How does a small helical binder grip a surface that mixes exposed hydrophobic side chains with many acidic ones? The hydrophobic groups invite close packing, while any carboxylate covered along the way needs a partner to replace the water it loses. This is the problem posed by a plasmid stabilization protein from Desulfobacterales.

Target sequence: MPPVKLVHTCKAEDDPDSIFAYIAEDSSANAFNYIDRMQSAIENLIISPCMGVSCKAKGTDRDCGVLIFEKYLIFYQLDEDDNEITILRILHGSKKYQDLLK

Starting binder, an 85-residue miniprotein: SMLEKYLEILERYLEKLEKAKSLEEAREIAKENIEAVKKSGGDPEVIAFLVAALEKLEKAKDEKTVKRVFREIRYYIRFLKRKLQ

The two are predicted to dock like this:
Amino acid sequence: MPPVKLVHTCKAEDDPDSIFAYIAEDSSANAFNYIDRMQSAIENLIISPCMGVSCKAKGTDRDCGVLIFEKYLIFYQLDEDDNEITILRILHGSKKYQDLLK
Amino acid sequence: SMLEKYLEILERYLEKLEKAKSLEEAREIAKENIEAVKKSGGDPEVIAFLVAALEKLEKAKDEKTVKRVFREIRYYIRFLKRKLQ
């Protein structure tokens, strides 16, 4: 089976920036550890691409998956033809993310 | 300031890492950066984080780990730049 390619959109690359900054105001060490654990959880999608829940179960029409990491939702799309996972967004679960996914 | 000097050093090394074509090249860049950071004589907390991040890069065994550490360093630089404003 060909290896799964993991990529991030520009918005997904930038989404953790505010998360890091928020935690780092209190502790840079904690911010580093948190983002590292989050990215490690994202990388597990390479092994188990269907481990998330459907985006429709989270109230959006979009055909995507959602990986839950603590209070954050990691939205992703699996392209089986290209064997590629695209990280779309990483957003706090309290946000009205349905509009941000359009 | 000393912090501004470190940000310039980090940005330069991140540019080198973006141009790195192999895991071995990334590790060599990390080795050089670790010594440069230790010699800077700057804020101990900033030095500790940079050294820790660069050690992760040096120990990286695959491209996705390199990209992960690269992102972490970039988020840290952006955080530090905001503190300067």

The binder's helices 3 and 4 face a largely helical site. Its aromatic residues lie against the target's F20 and its neighbours, and its basic residues reach acids such as the target's E13, D36 and E43. Each candidate adds substitutions to the baseline, the best design so far. All structures and effects here are computed predictions, and none is measured.

## Candidate 1: R68Q and F79Q

With R68Q and F79Q, predicted binding weakens sharply, and the model finds no convincing complex. In the baseline, the binder's R68 forms salt bridges with the target's D36 and E43, while its F79 rests on the target's F20, A21, A24 and E25. Glutamine supplies neither the charge nor the ring, so either loss could be responsible.

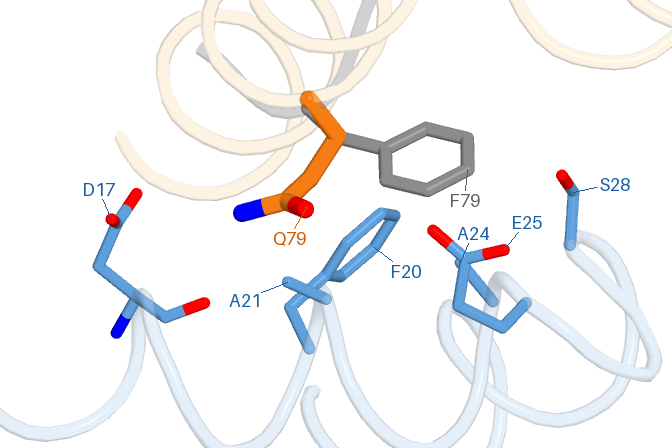
F79Q, laid onto the earlier design's pose near the target's F20, A21 and A24, with the old side chain gray, the new one orange and target residues blue. Throughout, dashed lines are the polar contacts of just the one model drawn; the text counts only contacts that most of the models share.

## Candidate 2: E72D and F79M

E72D with F79M greatly weakens predicted binding, leaving the pose uncertain. The binder's E72 lies against the target's F32 and uncomfortably near the like-charged D36. Aspartate keeps that charge on a shorter arm, and methionine trades the flat ring at 79 for a flexible chain. Changes that look conservative can still alter shape considerably.

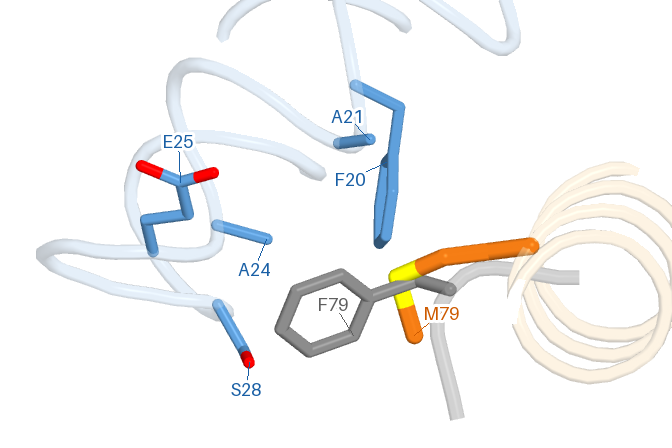
F79M beside the target's F20, A21, A24 and E25.

## Candidate 3: R71G and E72W

Set against the baseline, R71G with E72W is predicted to do far worse, with no dependable pose. Glycine removes a side chain that pairs with the target's E13 and hydrogen-bonds to its H8 and Q39, and it may also loosen helix 4. Tryptophan adds considerable bulk next door, but its own effect cannot be separated out.

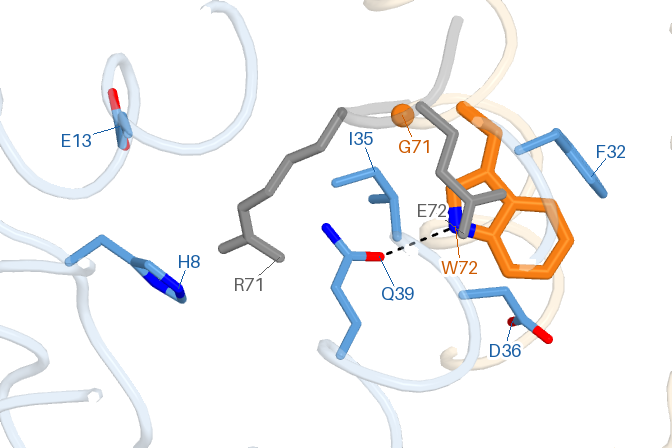
R71G and E72W among the target's H8, E13, F32, D36 and Q39.

## Candidate 4: E11K and K64R

The binder bearing E11K and K64R outperforms the baseline in the model. Position 11, in helix 1, has no lasting contact with the target before or after. At 64, lysine touches the target's E43, and the longer arginine also reaches I46. Elsewhere, the binder's E45 gains hydrogen bonds to the target's S28 and its F49 shifts from A29 toward F20, while its R71 leaves H8.

Arginine's reach is a plausible cause, though K11 also makes the binder less negative toward an acidic surface. Both substitutions enter the baseline.

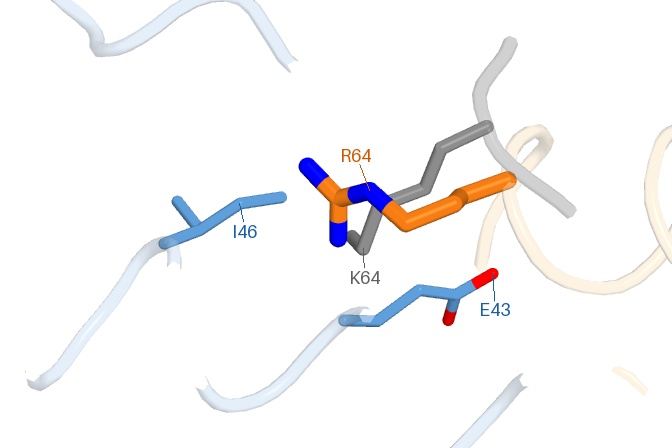
K64R beside the target's E43 and I46.

## Candidate 5: R71K and Y76R

With R71K and Y76R, predicted binding falls steeply and no clear pose emerges. Lysine keeps the charge that R71 offers the target's E13, but has less reach. Arginine at 76 puts a charge where tyrosine covers the target's F20 and S28, plausibly a poor exchange over an aromatic ring.

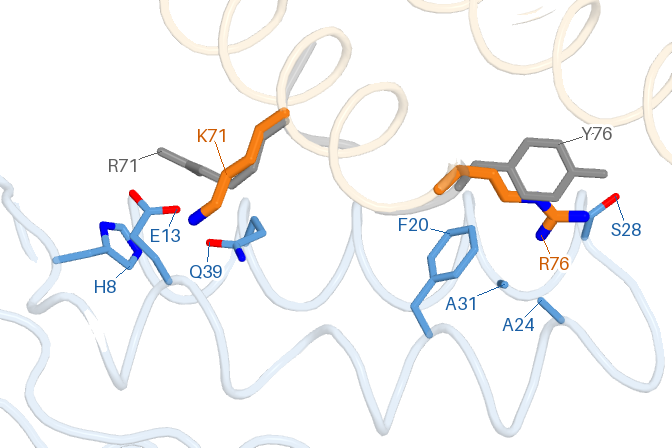
R71K and Y76R, laid onto the earlier design's pose near the target's E13, F20 and S28.

## Candidate 6: Y75H

Y75H weakens predicted binding to the target. The binder's tyrosine nestles among the target's P16, D17, F20 and I35 and hydrogen-bonds to the backbone of E13. Histidine still touches P16 and F20 and finds a hydrogen bond to D17, but loses I35 and the backbone bond. The smaller ring appears too short to do the whole job.

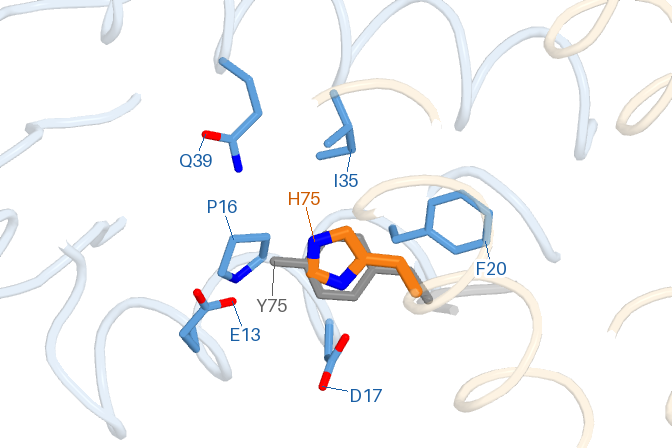
Y75H among the target's E13, P16, D17, F20 and I35.

## Candidate 7: A48K and F49W

Compared with the baseline, A48K with F49W comes out about level in the prediction. The binder's A48 only grazes the target's A29, and lysine makes no lasting contact. At 49, phenylalanine lies on the target's F20, S28 and F32, whereas tryptophan lies on F32, N33 and D36. The binder's R68 gains hydrogen bonds as its E45 loses those to S28. Gains and losses seem to cancel, and the baseline stays.

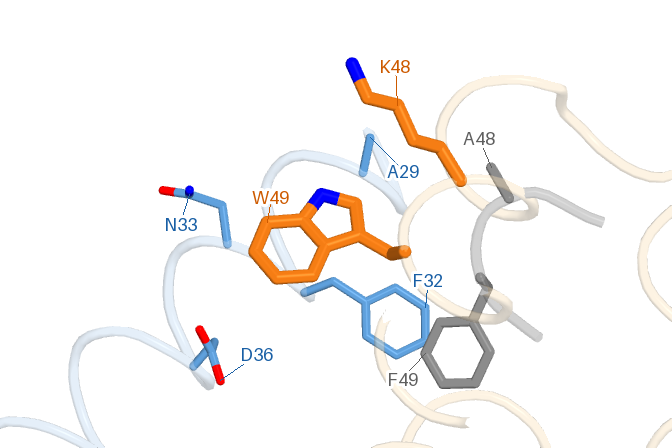
F49W and A48K near the target's A29, F32, N33 and D36, with the old binder laid onto the new pose.

## Candidate 8: E45V and Y75F

The binder bearing E45V and Y75F is predicted to fall far below the baseline and has no reliable pose. Valine's side chain cannot hydrogen-bond to the target's S28 as E45 does. Phenylalanine keeps the ring at 75 but lacks the hydroxyl that can bond to the target's E13 backbone. Polar contacts on both helices are thus at stake together.

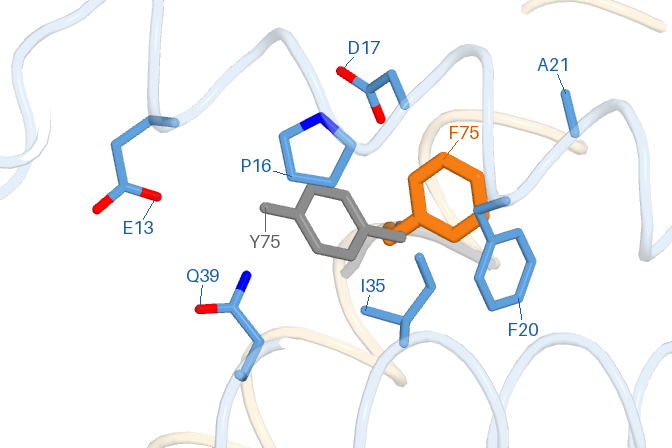
Y75F, laid onto the earlier design's pose near the target's E13, P16, F20 and I35.

## Candidate 9: A48F and Y75F

With A48F and Y75F, modelled binding again drops sharply, without a settled complex. A large ring at 48 could crowd the target's A29. Still, Y75F is common to this candidate and the previous one, which suggests that the hydroxyl matters, although neither isolates it.

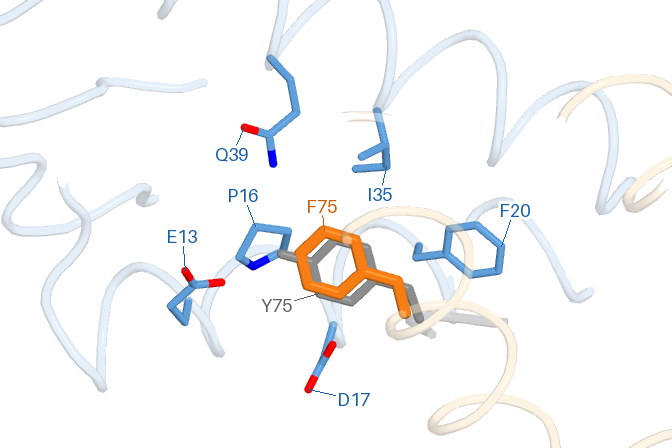
Y75F beside the target's E13, P16, D17, F20 and I35.

## Candidate 10: R64N and R78F

R64N with R78F severely weakens predicted binding, and the pose is unresolved. Asparagine is probably too short to span the target's E43 and I46 as R64 does. Phenylalanine replaces the binder's salt bridge to the target's D17 with a nonpolar ring amid acids. The pair also strips positive charge from both ends of the contact surface on helix 4.

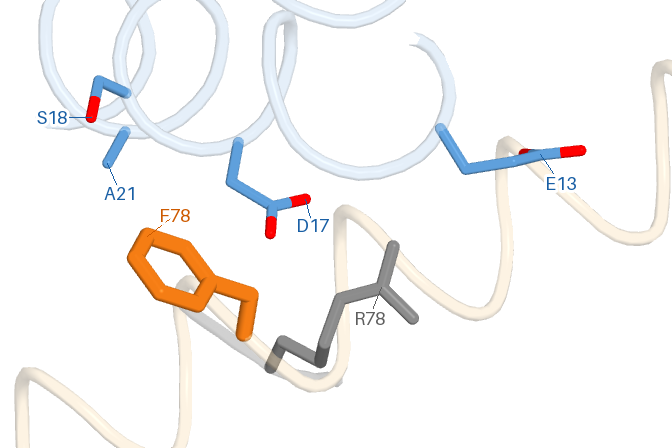
R78F near the target's E13, D17, S18 and A21.

## Candidate 11: E45P and F79A

Relative to the baseline, E45P with F79A is predicted to be far poorer, with no trustworthy pose. Proline gives up E45's side-chain bonding to the target's S28 and may distort helix 3. Alanine removes the ring covering the target's F20, A21 and A24. Either could undermine the interface.

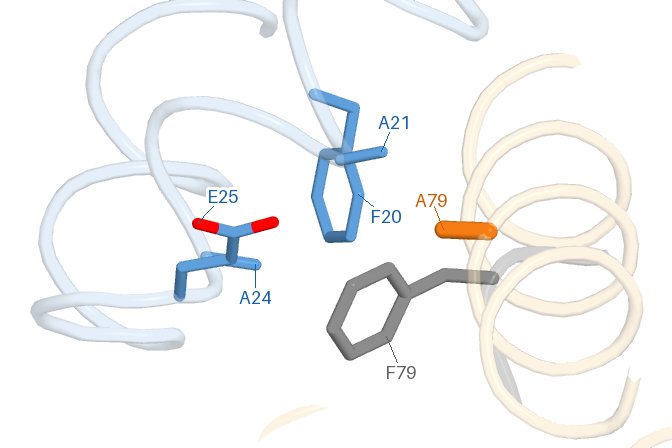
F79A beside the target's F20, A21, A24 and E25.

## Candidate 12: E72D and F79I

The binder bearing E72D and F79I trails the baseline by a wide margin in the model, which cannot place it firmly. Aspartate again keeps a negative charge near the target's D36. Isoleucine is hydrophobic, but its branched shape may not lie across the target's A21 and A24 as a ring does. Since E72D also accompanies F79M, it could account for both results.

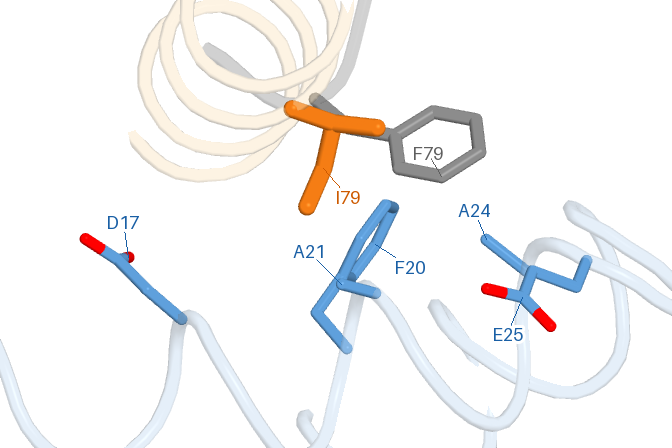
F79I near the target's F20, A21, A24 and E25.

## Candidate 13: E45L and R71K

With E45L and R71K, predicted binding weakens greatly and the pose becomes uncertain. Leucine offers the target's S28 no polar side chain, and lysine may meet the target's E13 less well than arginine's broad guanidinium group. Both candidates containing R71K fare badly, though each carries another suspect.

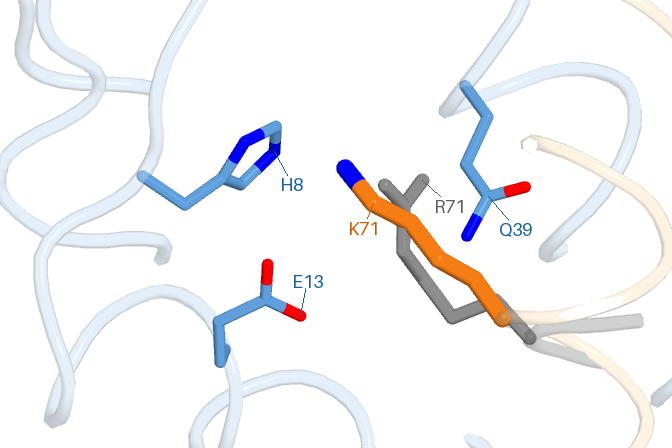
R71K near the target's H8, E13 and Q39.

## Candidate 14: R68K

R68K lowers predicted affinity for the target. The binder's arginine forms salt bridges with the target's D36 and E43. Lysine still lies along Q39 and E43 and hydrogen-bonds to Q39 and S40, but makes neither bridge. The binder's F49 and A52 also lose packing, and renewed contact between its R71 and the target's H8 does not compensate. Charge alone seems insufficient here, probably because guanidinium can engage acids in several directions.

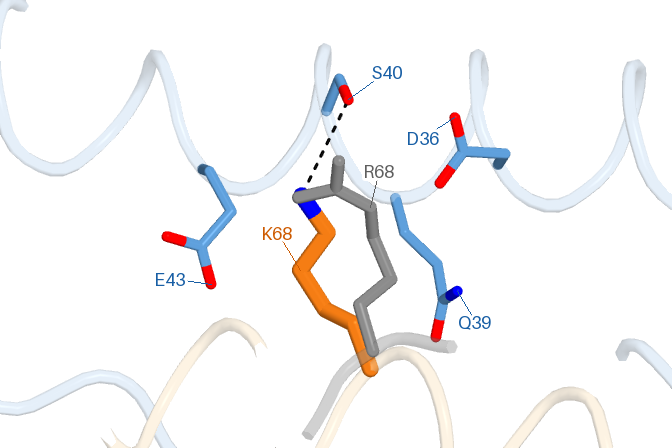
R68K among the target's D36, Q39, S40 and E43.

## Candidate 15: E45Y and R68N

Judged against the baseline, E45Y with R68N is predicted to do much worse. Tyrosine loses the bonds to the target's S28 and finds no stable replacement. Asparagine touches the target's Q39 and hydrogen-bonds to E43, but cannot form salt bridges. The binder's F49 and A52 lose packing too. This fits a need for arginine at 68, although E45Y may share the cost.

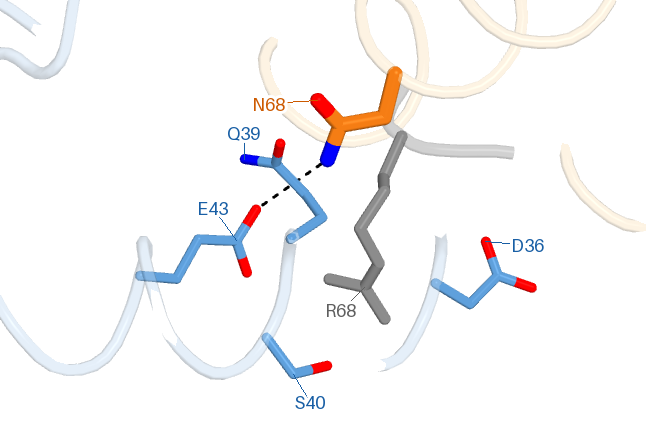
R68N among the target's D36, Q39, S40 and E43.

## Candidate 16: F49N and R78A

The binder bearing F49N and R78A performs much like the baseline in the model. Asparagine only brushes the target's S28, A29 and F32, and alanine gives up the salt bridge to D17. The binder's E45 also releases S28, while its Y76 gains contact with F32. The contacts do not explain why so much loss costs so little.

Neither F49 nor R78 appears essential, so candidate 10 more likely suffers from R64N or the added ring than from the missing D17 bridge. The baseline stays.

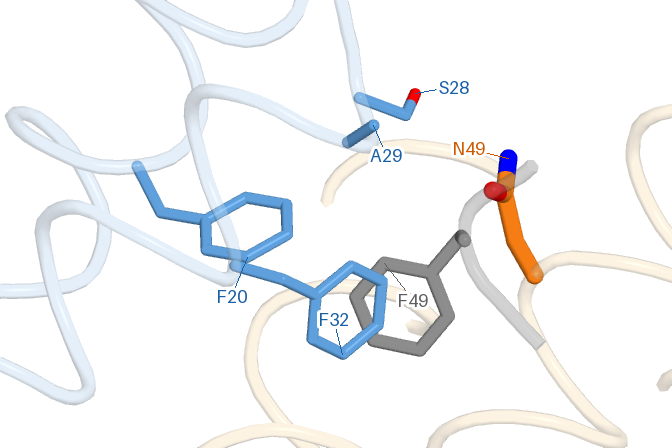
F49N near the target's F20, S28, A29 and F32.

## Candidate 17: E45Q and A52L

With E45Q and A52L, predicted binding improves. Glutamine keeps the hydrogen bonds to the target's S28, adds one through its own backbone, and removes a negative charge. Alanine at 52 touches only the target's F32, whereas leucine covers A29 as well. Farther off, the binder's R78 and R82 gain salt bridges to the target's D14 and D17, respectively, while its K56 and V69 leave F32.

Fuller packing and reduced repulsion may both help, and neither is tested alone. Both substitutions are carried forward.

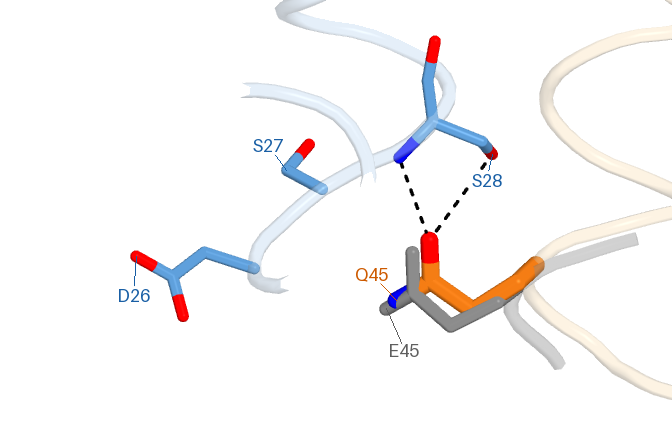
E45Q beside the target's D26, S27 and S28.

## Candidate 18: Y75K

Y75K sharply weakens predicted binding to the target. Lysine forms a salt bridge with the target's D17 but gives up tyrosine's packing on P16, F20 and I35 and its bond to the E13 backbone. The newly gained bridges from the binder's R78 and R82 also disappear. Even among acids, an added positive charge is apparently no replacement for a well-seated ring.

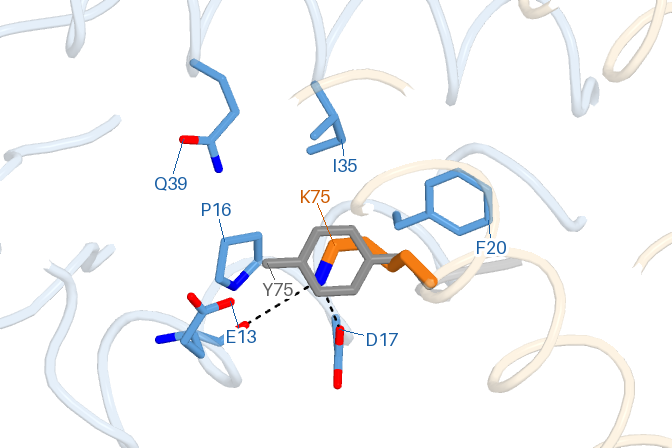
Y75K among the target's E13, P16, D17, F20 and I35.

## Candidate 19: E72Y

Compared with the baseline, E72Y is predicted to bind better. Glutamate touches the target's F32 and D36 but brings like charges together. Tyrosine removes that conflict, hydrogen-bonds to D36 and extends the packing to I35 and Q39. The binder's K56 regains F32, while its Y75 loses I35 and its A53 loses F32.

A neutral ring with a polar tip seems well suited to this border between hydrophobic and acidic surface. The earlier tryptophan result may therefore reflect R71G or excess bulk. E72Y is kept.

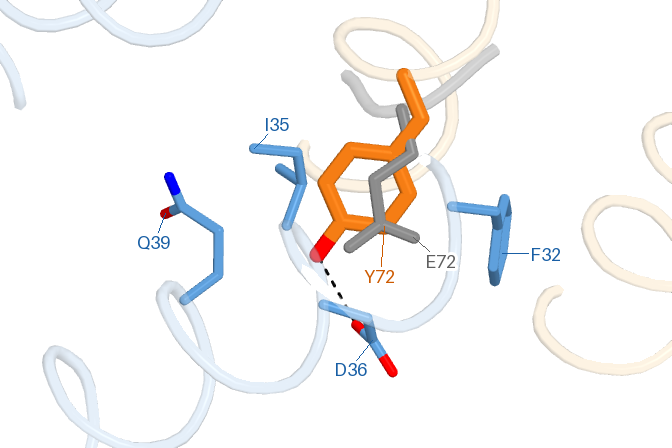
E72Y among the target's F32, I35, D36 and Q39.

## What this target wants

The best design carries E11K, E45Q, A52L, K64R and E72Y. It is predicted to bind far better than the start, with a confidently modelled interface.

Final binder: SMLEKYLEILKRYLEKLEKAKSLEEAREIAKENIEAVKKSGGDPQVIAFLVLALEKLEKAKDERTVKRVFRYIRYYIRFLKRKLQ

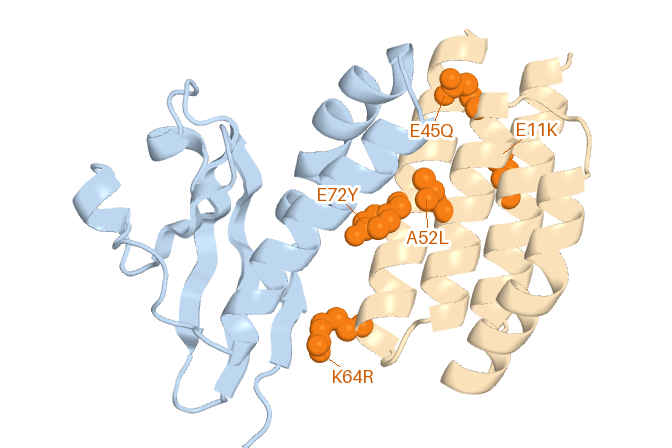
The final complex, with the target pale blue, the binder pale orange and side chains that differ from the start as orange spheres.

The predictions favor an aromatic centre on the binder's helix 4, flanked by long basic side chains. Single substitutions give the clearest evidence: tyrosine at 75 to cover the target's P16 and F20 and reach the E13 backbone, tyrosine at 72 to cover F32 and I35 while bonding to D36, and arginine at 68 to bridge D36 and E43.

Paired substitutions suggest, less firmly, keeping the binder's Y76 and F79 over the target's F20 to A24 patch, R71 beside E13, and R64 along E43 and I46. On helix 3, they favor glutamine at 45 facing the target's S28 and leucine at 52 over A29 and F32. Binder positions 48, 49 and 78 tolerate some changes.

The predictions argue against placing an acid beside the target's D36, trading the central rings for charged or smaller side chains, and assuming that lysine can stand in for arginine. On this surface, shape and reach appear to matter as much as charge.